# Fitting a nanobody to a Sphingomonas RelE/ParE toxin

A surface that mixes aliphatic side chains, exposed backbone and charged groups poses an awkward chemical problem: a binder has to cover the greasy parts without leaving the polar ones stripped of water and unpartnered. Here that surface is formed by the strands, loops and helices of a type II toxin-antitoxin system RelE/ParE family toxin from Sphingomonas. The binder is a 116-residue nanobody.

Target sequence: MAEVVWVGAATDQLVAIAAYIRQFNPKAADETAAKLRSLANSLSTLPRRGRPATADTRELTSVRPYIIRYRVSADGELVIILSVRHSRRRAS

Starting nanobody: QVQLQESGGGLVQAGGSLRLSCVASGRGANTDKAVWFRQAPGKERKFVAAIYKTSTIYAESVKGRFTISRDNAKNTVHLQMNSLKPEDTAVYYCHSSNTATFANYWGKGTQVTVSS

Backbone model:
């Protein structure tokens, strides 16, 4: 099983997403944060299942409207979660 | 608690090499996993390389030229940068995080300037 590592930018983005939603719906904020965290951490198995994206990255898009971008090591033993963003934000 | 300090930056001609170091210190410091980022003027920080145990990931732009490694005895992570290009000019940051606490640790950065 692969080790899933969150970089600081990705954790900050998840926290910011949750904080924004919490202003309107605290229950939805907790649910969305939990879904995103669980989705990314599920990459410990079948880590190459995300759709290919630019610069040798992959994306998970099943928790709309959010996009999780990540990289996988060649041996499949390391996954780096690079960002969690809203689909309407500029992709970087 | 955790403090990261980068070193080894400088001015080098294109085609040259540099070896960056990142020393981790403080309570809970370790180098089991580490990430290098870089930031060119006016740009966002971009991923360069990551290491966990023996597994590594490289950005495509540096693959084959850069090598990340760690020296656990010294709580140090290295980035060996070969065949440097002007496009590699940036401030290089060492990053570590604790997934359980969501704590993020960044070094102050070390400047790398590659002249043509």
């Amino acid at each position: 099983m692969a080790e899933v590592v969150w970089v600081g930018a990705a954790t900050d983005q998840l926290v910011a997403i949750a904080a924004y939603i919490r202003q309107f719906n605290p229950k939805a904020a907790d649910e969305t944060a939990a879904k995103l965290r669980s989705l990314a951490n599920s990459l410990s198995t079948l880590p190459r299942r995300g759709r290919p994206a630019t610069a040798d990255t992959r994306e998970l898009t099943s928790v709309r409207p959010y996009i999780i971008r990540y990289r996988v090591s060649a041996d499949g033993e390391l996954v780096i979660i690079l960002s969690v963003r809203h689909s309407r934000r500029r992709a970087s | 608690q955790v403090q990261l300090q980068e070193s080894g930056g400088g001015l080098v001609q294109a085609g040259g090499s540099l070896r960056l170091s990142c020393v981790a210190s403080g309570r809970g410091a370790n180098t089991d996993k580490a990430v290098w980022f870089r930031q060119a003027p006016g740009k966002e920080r971009k991923f360069v390389a990551a290491i966990y145990k023996t597994s590594t990931i490289y950005a495509e732009s540096v693959k084959g030229r850069f090598t990340i490694s760690r020296d656990n005895a010294k709580n140090t992570v290295h980035l060996q940068m070969n065949s440097l290009k002007p496009e590699d000019t940036a401030v290089y940051y060492c990053h570590s995080s604790n997934t359980a606490t969501f704590a993020n640790y960044w070094g102050k950065g070390t400047q790398v300037t590659v002249s043509s």

All structures and binding effects described here are computed, not measured. Numbering is sequential along each chain and follows no antibody scheme.

At the outset, the nanobody's CDR2 lies across target Arg71, Ser73, Leu78 and Ile80. CDR1 and the framework meet target Val5 and Val7, while CDR3 follows the target backbone at Trp6 and Gly8 onto the adjoining helix. Each variant is built on and compared with the template, the best design so far.

## 1. S55G/T56L

Placed in the template, S55G/T56L shifts predicted binding unfavorably. Binder Ser55 hydrogen-bonds to target Asp75 and rests against Glu77 and Leu78, whereas binder Thr56 only grazes target Ser73 and Ala74. The variant has no reliable pose. Losing the serine hydroxyl and loosening the loop could explain the cost, but the two mutations cannot be separated. Neither is kept.

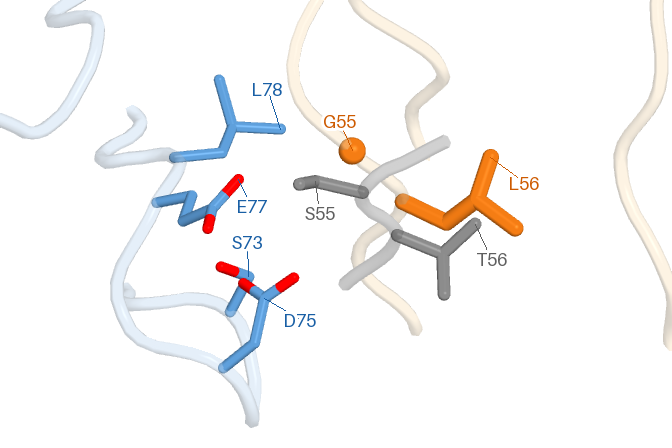
S55G/T56L, with old side chains in gray, new ones in orange, and target Ser73, Asp75, Glu77 and Leu78 in blue. Dashes in these pictures mark polar contacts in a single prediction; the text counts only contacts that most of the models share.

## 2. I51V/F102Y

The nanobody carrying I51V/F102Y roughly matches the template in predicted binding. Binder Ile51 only brushes target Leu78, while Phe102 in CDR3 lies against target Thr11, Leu14 and Arg37. Both mutations are conservative, which may be why the pair is tolerated, although the new contacts are uncertain. The template stays.

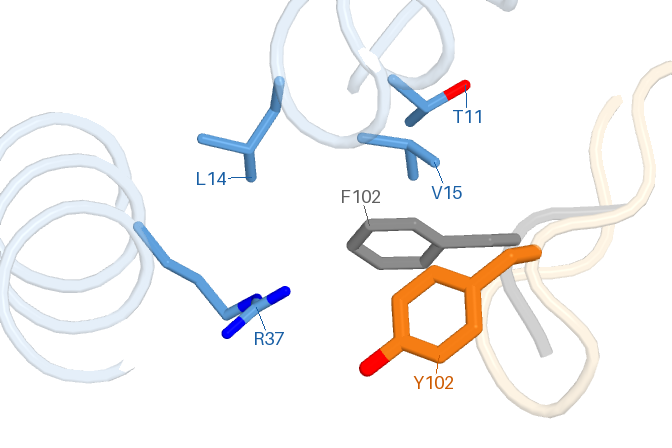
F102Y, laid onto the earlier design's pose, near target Thr11, Leu14, Val15 and Arg37.

## 3. S97F/N104L

S97F/N104L leaves the modelled hold on the target looser. In the template's CDR3, Ser97 hydrogen-bonds to the backbone of target Trp6, and Asn104 to target Asp12 while touching Gly8. The variant cannot be placed with confidence, but neither new side chain can form those bonds, so polar target groups probably lose their partners. Both mutations are dropped.

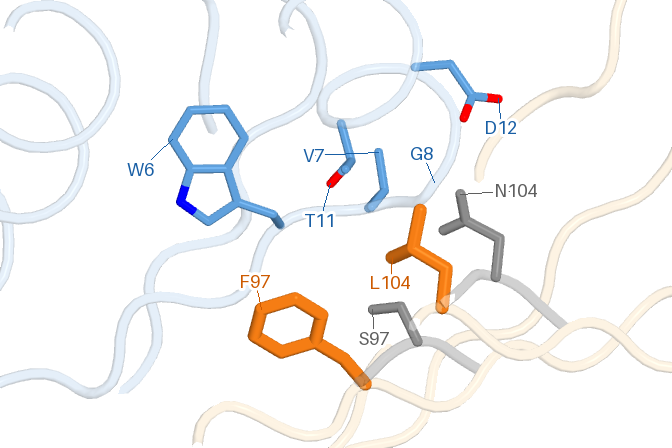
S97F/N104L with target Trp6, Val7, Gly8, Thr11 and Asp12.

## 4. I51W

Against this target, I51W is predicted to make a worse binder. Binder Ile51 hardly reaches target Leu78, so lost contact explains little, and the variant's pose is unresolved. This position usually faces into the nanobody fold, where an indole might distort CDR2 in a way that the smaller valine would not. Isoleucine stays.

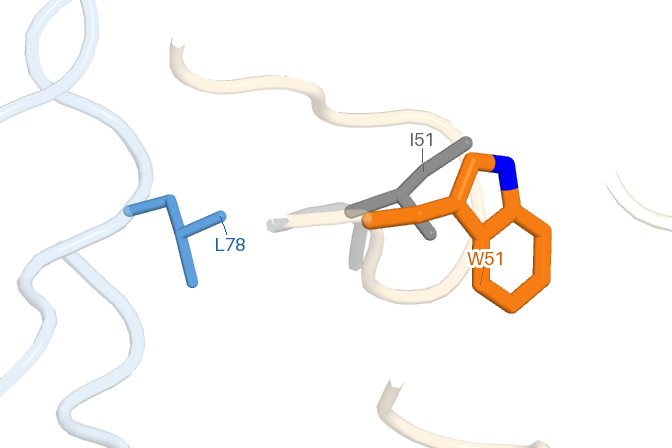
I51W beside target Leu78.

## 5. Y52D

With Y52D, the nanobody is expected to bind worse. Binder Tyr52 leans on target Glu3 and Leu78. There is no dependable geometry for the aspartate, but it would bring a negative charge close to that glutamate, making repulsion a reasonable inference. The mutation is not kept.

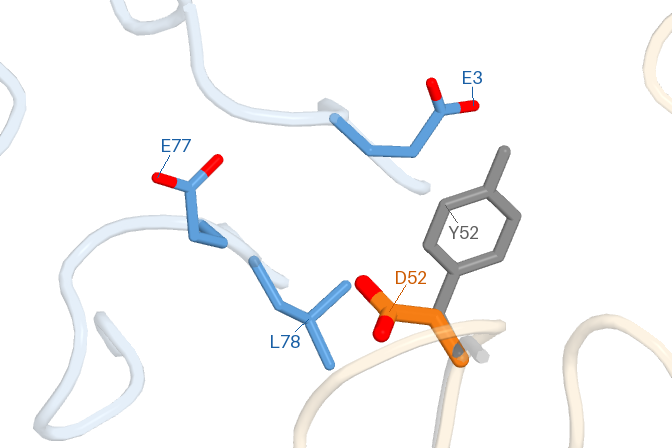
Y52D, laid onto the earlier design's pose, with target Glu3, Glu77 and Leu78.

## 6. S55Q

Relative to the template, S55Q seems in the calculations to disfavor complex formation. The short binder Ser55 reaches target Asp75 while fitting beside Glu77 and Leu78. Glutamine can also donate a hydrogen bond, but may be too long for this spot, although no trustworthy pose confirms that. Serine is retained.

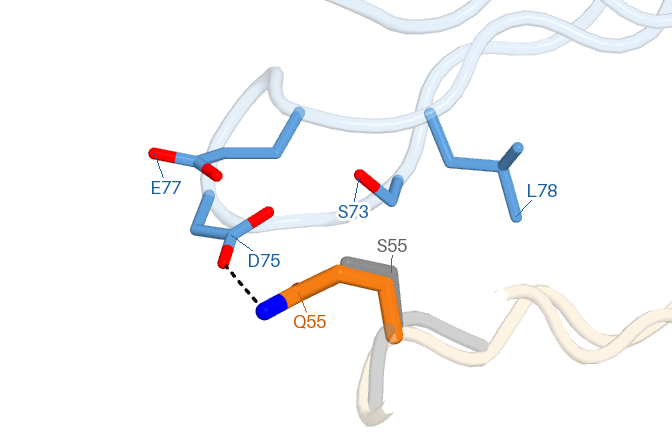
S55Q near target Ser73, Asp75, Glu77 and Leu78.

## 7. V35D

Introducing V35D moves computed binding in an unfavorable direction. Binder Val35 makes no persistent target contact and the variant's placement is uncertain, so contacts alone give no explanation. The nearby target residues Val5, Val7 and Ile80 are hydrophobic, however, and would offer a carboxylate nothing in exchange for its water. The starting design remains the template.

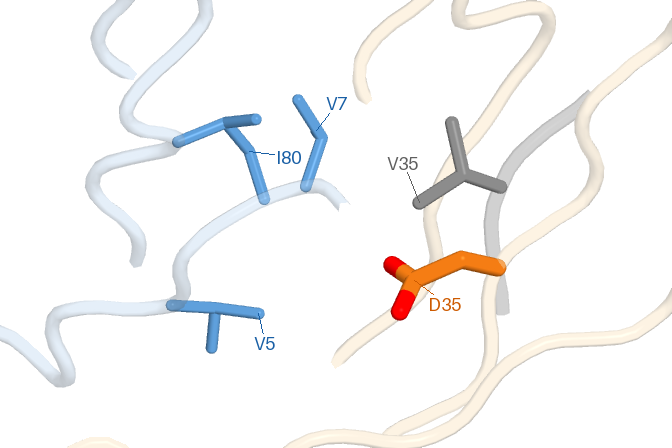
V35D with target Val5, Val7 and Ile80.

## 8. K53R/I57D

The K53R/I57D variant outperforms the template in predicted binding. Binder Ile57 spreads over target Arg71, Val72, Ser73, Leu78 and Ile80. Aspartate covers less, keeping the contact with target Ser73, but forms a salt bridge to Arg71. Neither lysine nor arginine at binder position 53 engages the target steadily.

Elsewhere, the backbone of binder Tyr58 gains a hydrogen bond to target Arg71, binder Glu44 meets target Ser92, and binder Tyr52 reaches target Val5. Binder Ser55 loses its bond to target Asp75, and binder Phe102 leaves target Leu14 and Arg37. The salt bridge is the likeliest source of the gain, though this pair does not isolate it. Both mutations enter the template.

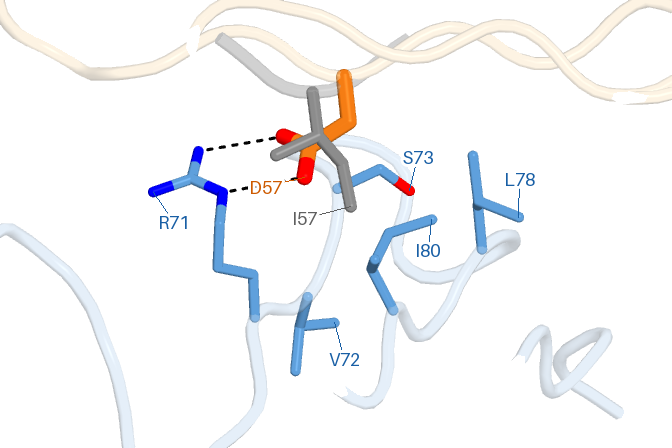
I57D with target Arg71, Val72, Ser73, Leu78 and Ile80.

## 9. D57W

D57W leaves the predicted grip on the target far looser. Binder Asp57 pairs with target Arg71 and touches Ser73. Tryptophan, for which no convincing pose emerges, removes the charge and adds a large ring, so crowding may compound the loss of the salt bridge. Aspartate stays.

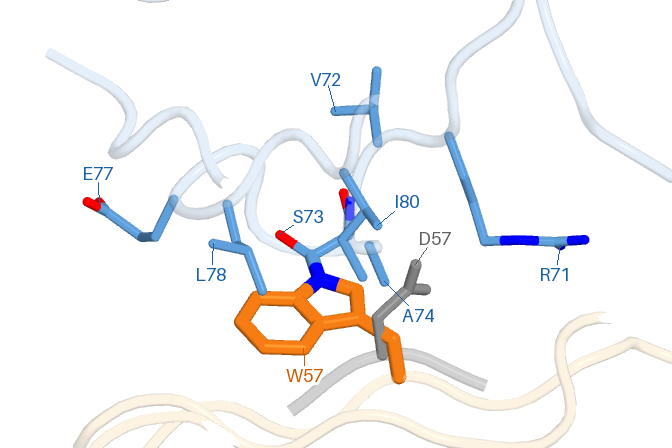
D57W among target residues including Arg71, Ser73, Leu78 and Ile80.

## 10. D57L/N98D

D57L/N98D makes for a worse binder in the calculations. Leucine cannot reproduce the salt bridge from binder Asp57 to target Arg71, while binder Asn98 has no stable target contact to lose. With two changes and no secure pose, the cost cannot be assigned to either from this variant. The pair is discarded.

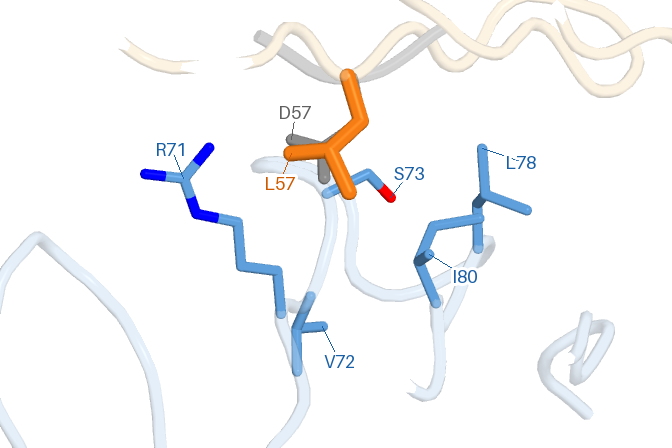
D57L, from the double variant, with target Arg71, Val72, Ser73, Leu78 and Ile80.

## 11. D57L

If D57L is made alone, the nanobody is predicted to bind worse, so the previous loss does not require N98D. Leucine's own contacts are undetermined, but it resembles aspartate in branching and has no charge. That suggests pairing with target Arg71 is worth more here than a hydrophobic side chain. The template is unchanged.

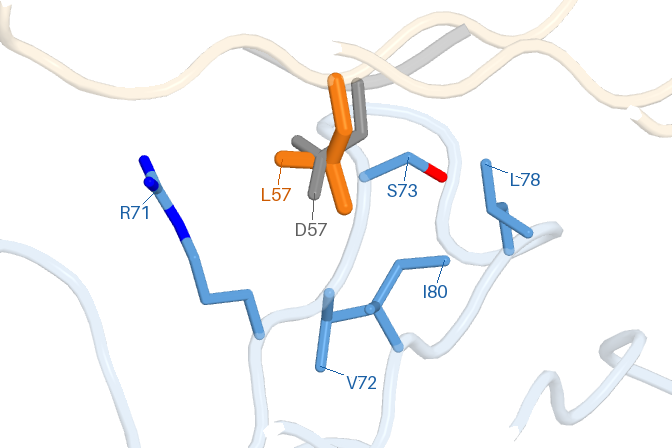
D57L alone, with target Arg71, Val72, Ser73, Leu78 and Ile80.

## 12. V35F

Compared with the template, V35F appears to favor the modelled complex. Binder Val35 now just skims target Val7, whereas phenylalanine reaches Val5, Val7 and Ile80 together. The ring probably fills space that valine leaves over this hydrophobic patch, a reading that also fits the penalty for aspartate here. V35F is carried forward.

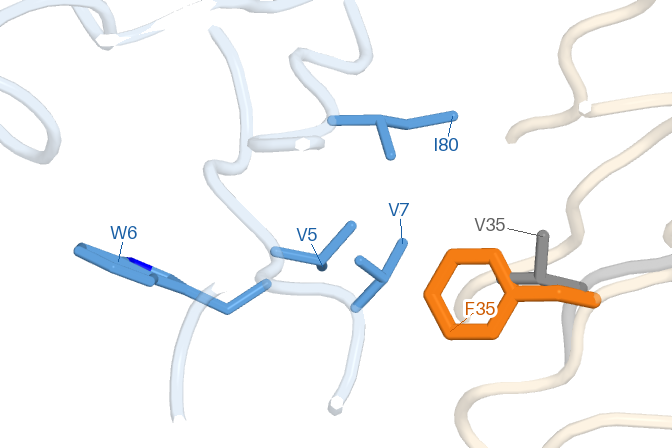
V35F with target Val5, Trp6, Val7 and Ile80.

## 13. Y52H

Placed in the template, Y52H leaves predicted binding about where it was. Histidine preserves the tyrosine's contacts with target Glu3, Val5 and Leu78 and adds a hydrogen bond to Glu3. That bond may do little more than repay the cost of desolvating its partners. The mutation is not adopted.

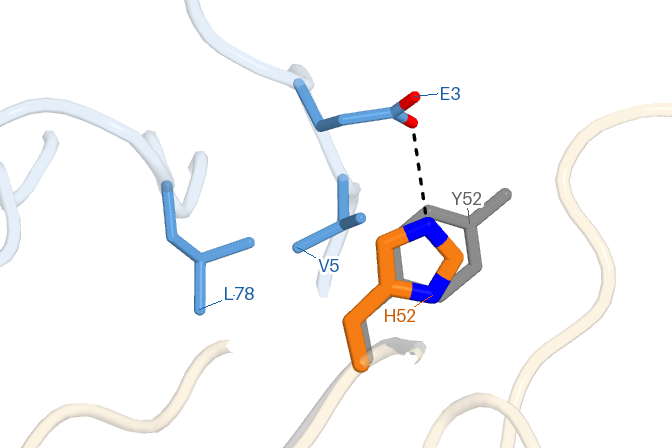
Y52H with target Glu3, Val5 and Leu78.

## 14. Y52G

The nanobody bearing Y52G surpasses the template in computed binding. Glycine gives up the ring's packing against target Glu3, Val5 and Leu78, retaining only glancing contact with Glu3 and Leu78. Its neighbor, binder Arg53, now settles against target Glu3 and hydrogen-bonds to it through the binder backbone. Binder Ser55 leaves target Leu78 and recovers its bond to Asp75.

Removing the side chain seems to let CDR2 seat differently. It also suggests that the trouble with aspartate here lies in what it adds rather than in the missing ring. Y52G joins the template.

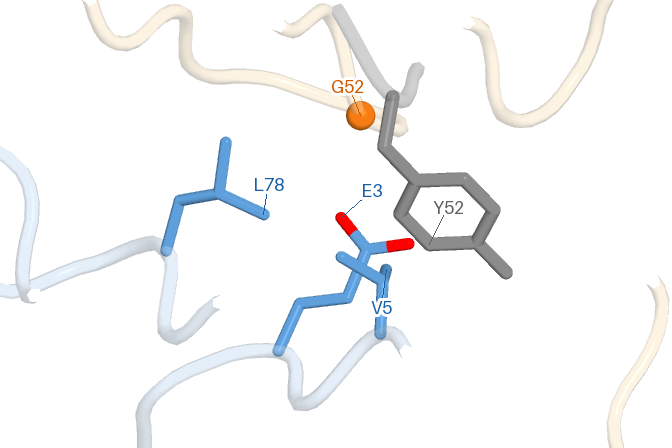
Y52G with target Glu3, Val5 and Leu78.

## 15. T99Q

T99Q leaves the modelled hold essentially as it was. Binder Thr99 touches target Trp6, and glutamine extends that contact to Val5. Binder Lys33 gains a salt bridge to target Glu3 as binder Arg53 loses its packing there, and binder Phe35 picks up target Ile80, a contact that varies between models. These exchanges bring no clear net benefit, and the template stays.

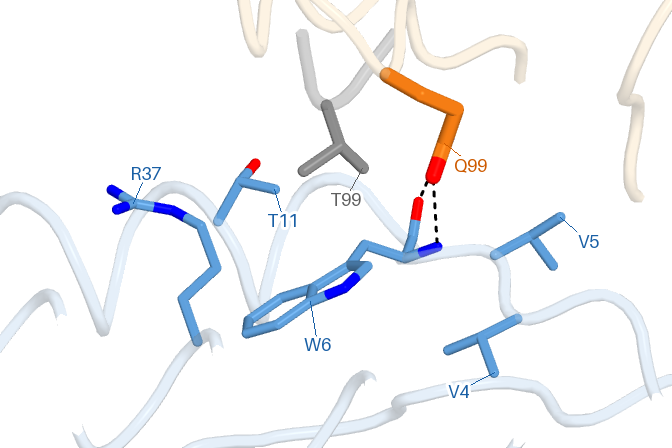
T99Q with target Val4, Val5, Trp6, Thr11 and Arg37.

## 16. D57R

Against the target, D57R is predicted to make a far worse binder. The mutation replaces the carboxylate paired with target Arg71 by a long, positive side chain. No reliable pose is available, but turning an attraction into a repulsion while adding bulk would account for so large a loss. Aspartate is kept.

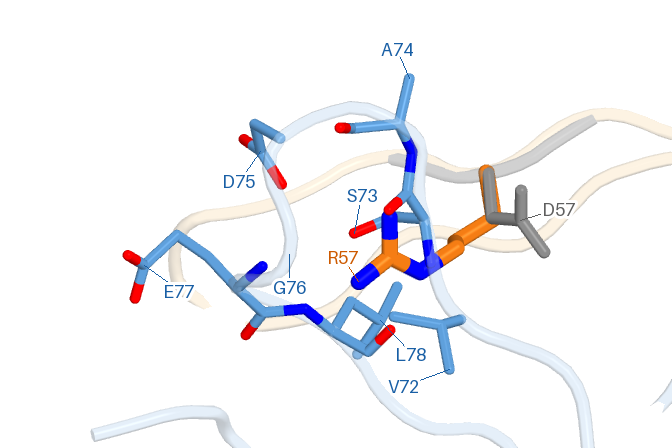
D57R, laid onto the earlier design's pose, beside the target stretch from Val72 to Leu78.

## 17. T99F

With T99F, the nanobody is expected to bind better. Where binder Thr99 meets only target Trp6, phenylalanine also lies against Thr11, Leu14 and Arg37, the last two being the residues that binder Phe102 leaves in variant 8. Binder Phe35 again picks up target Ile80, while binder Asn104 loses a hydrogen bond to the backbone of target Gly8.

Since glutamine brings no gain here, a broad nonpolar face probably matters more than length alone. T99F enters the template.

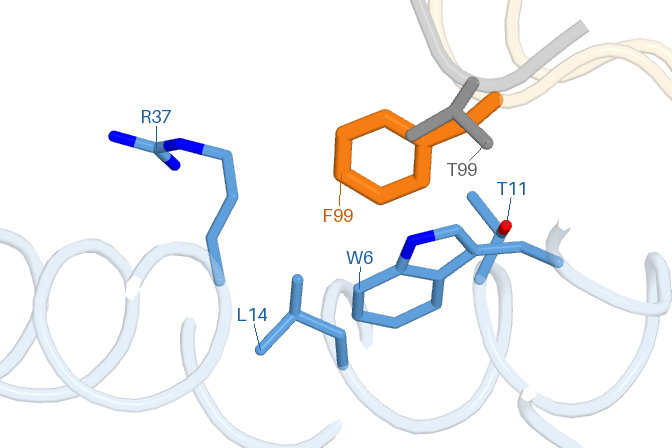
T99F with target Trp6, Thr11, Leu14 and Arg37.

## 18. D57E

Relative to the template, D57E seems to disfavor the predicted complex. Glutamate keeps the aspartate's salt bridge to target Arg71 and its current contacts with Ser73 and Ile80, so the local contacts do not explain the result. A backbone hydrogen bond between binder Glu60 and target Asp56 disappears, hinting that the extra methylene displaces the neighboring chain. The mutation is not kept.

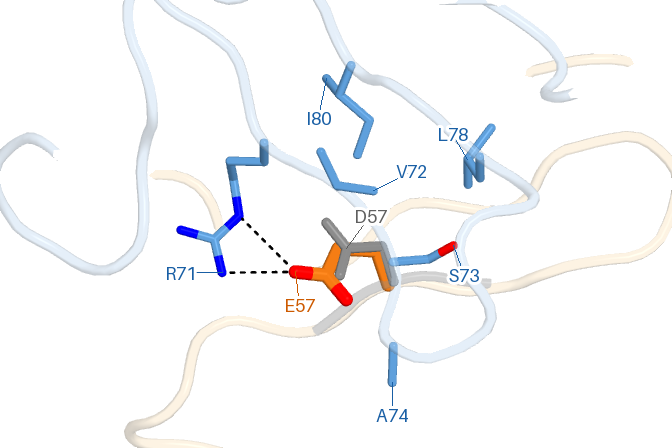
D57E among target residues including Arg71, Ser73 and Ile80.

## The resulting design and what the target prefers

The best design carries V35F/Y52G/K53R/I57D/T99F. It is predicted to bind far better than the starting nanobody, and its interface is modelled with confidence.

Final sequence: QVQLQESGGGLVQAGGSLRLSCVASGRGANTDKAFWFRQAPGKERKFVAAIGRTSTDYAESVKGRFTISRDNAKNTVHLQMNSLKPEDTAVYYCHSSNFATFANYWGKGTQVTVSS

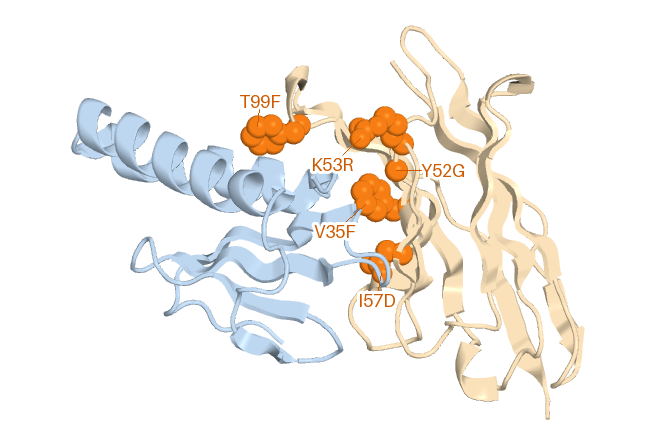
The whole final complex, with the target in pale blue, the binder in pale orange and the side chains that differ from the start as orange spheres.

The predictions favor aromatic rings on two largely nonpolar patches: binder Phe35 over target Val5, Val7 and Ile80, and binder Phe99 against target Trp6, Thr11, Leu14 and Arg37. Binder Phe37, Phe47 and Phe102 extend this packing. At binder position 57 they favor aspartate specifically, paired with target Arg71. Glutamate and leucine fare worse there, and tryptophan and arginine far worse.

In the rest of CDR2, the models prefer glycine at 52, which apparently lets binder Arg53 engage target Glu3, by a salt bridge as well in the final structure. They also favor keeping the small polar side chains of binder Ser55, Ser97 and Asn104 for target Asp75, the Trp6 backbone and Asp12 respectively, although 97 and 104 are only tested together. The predictions argue against aspartate at binder positions 35 and 52, and against a bulky ring at 51.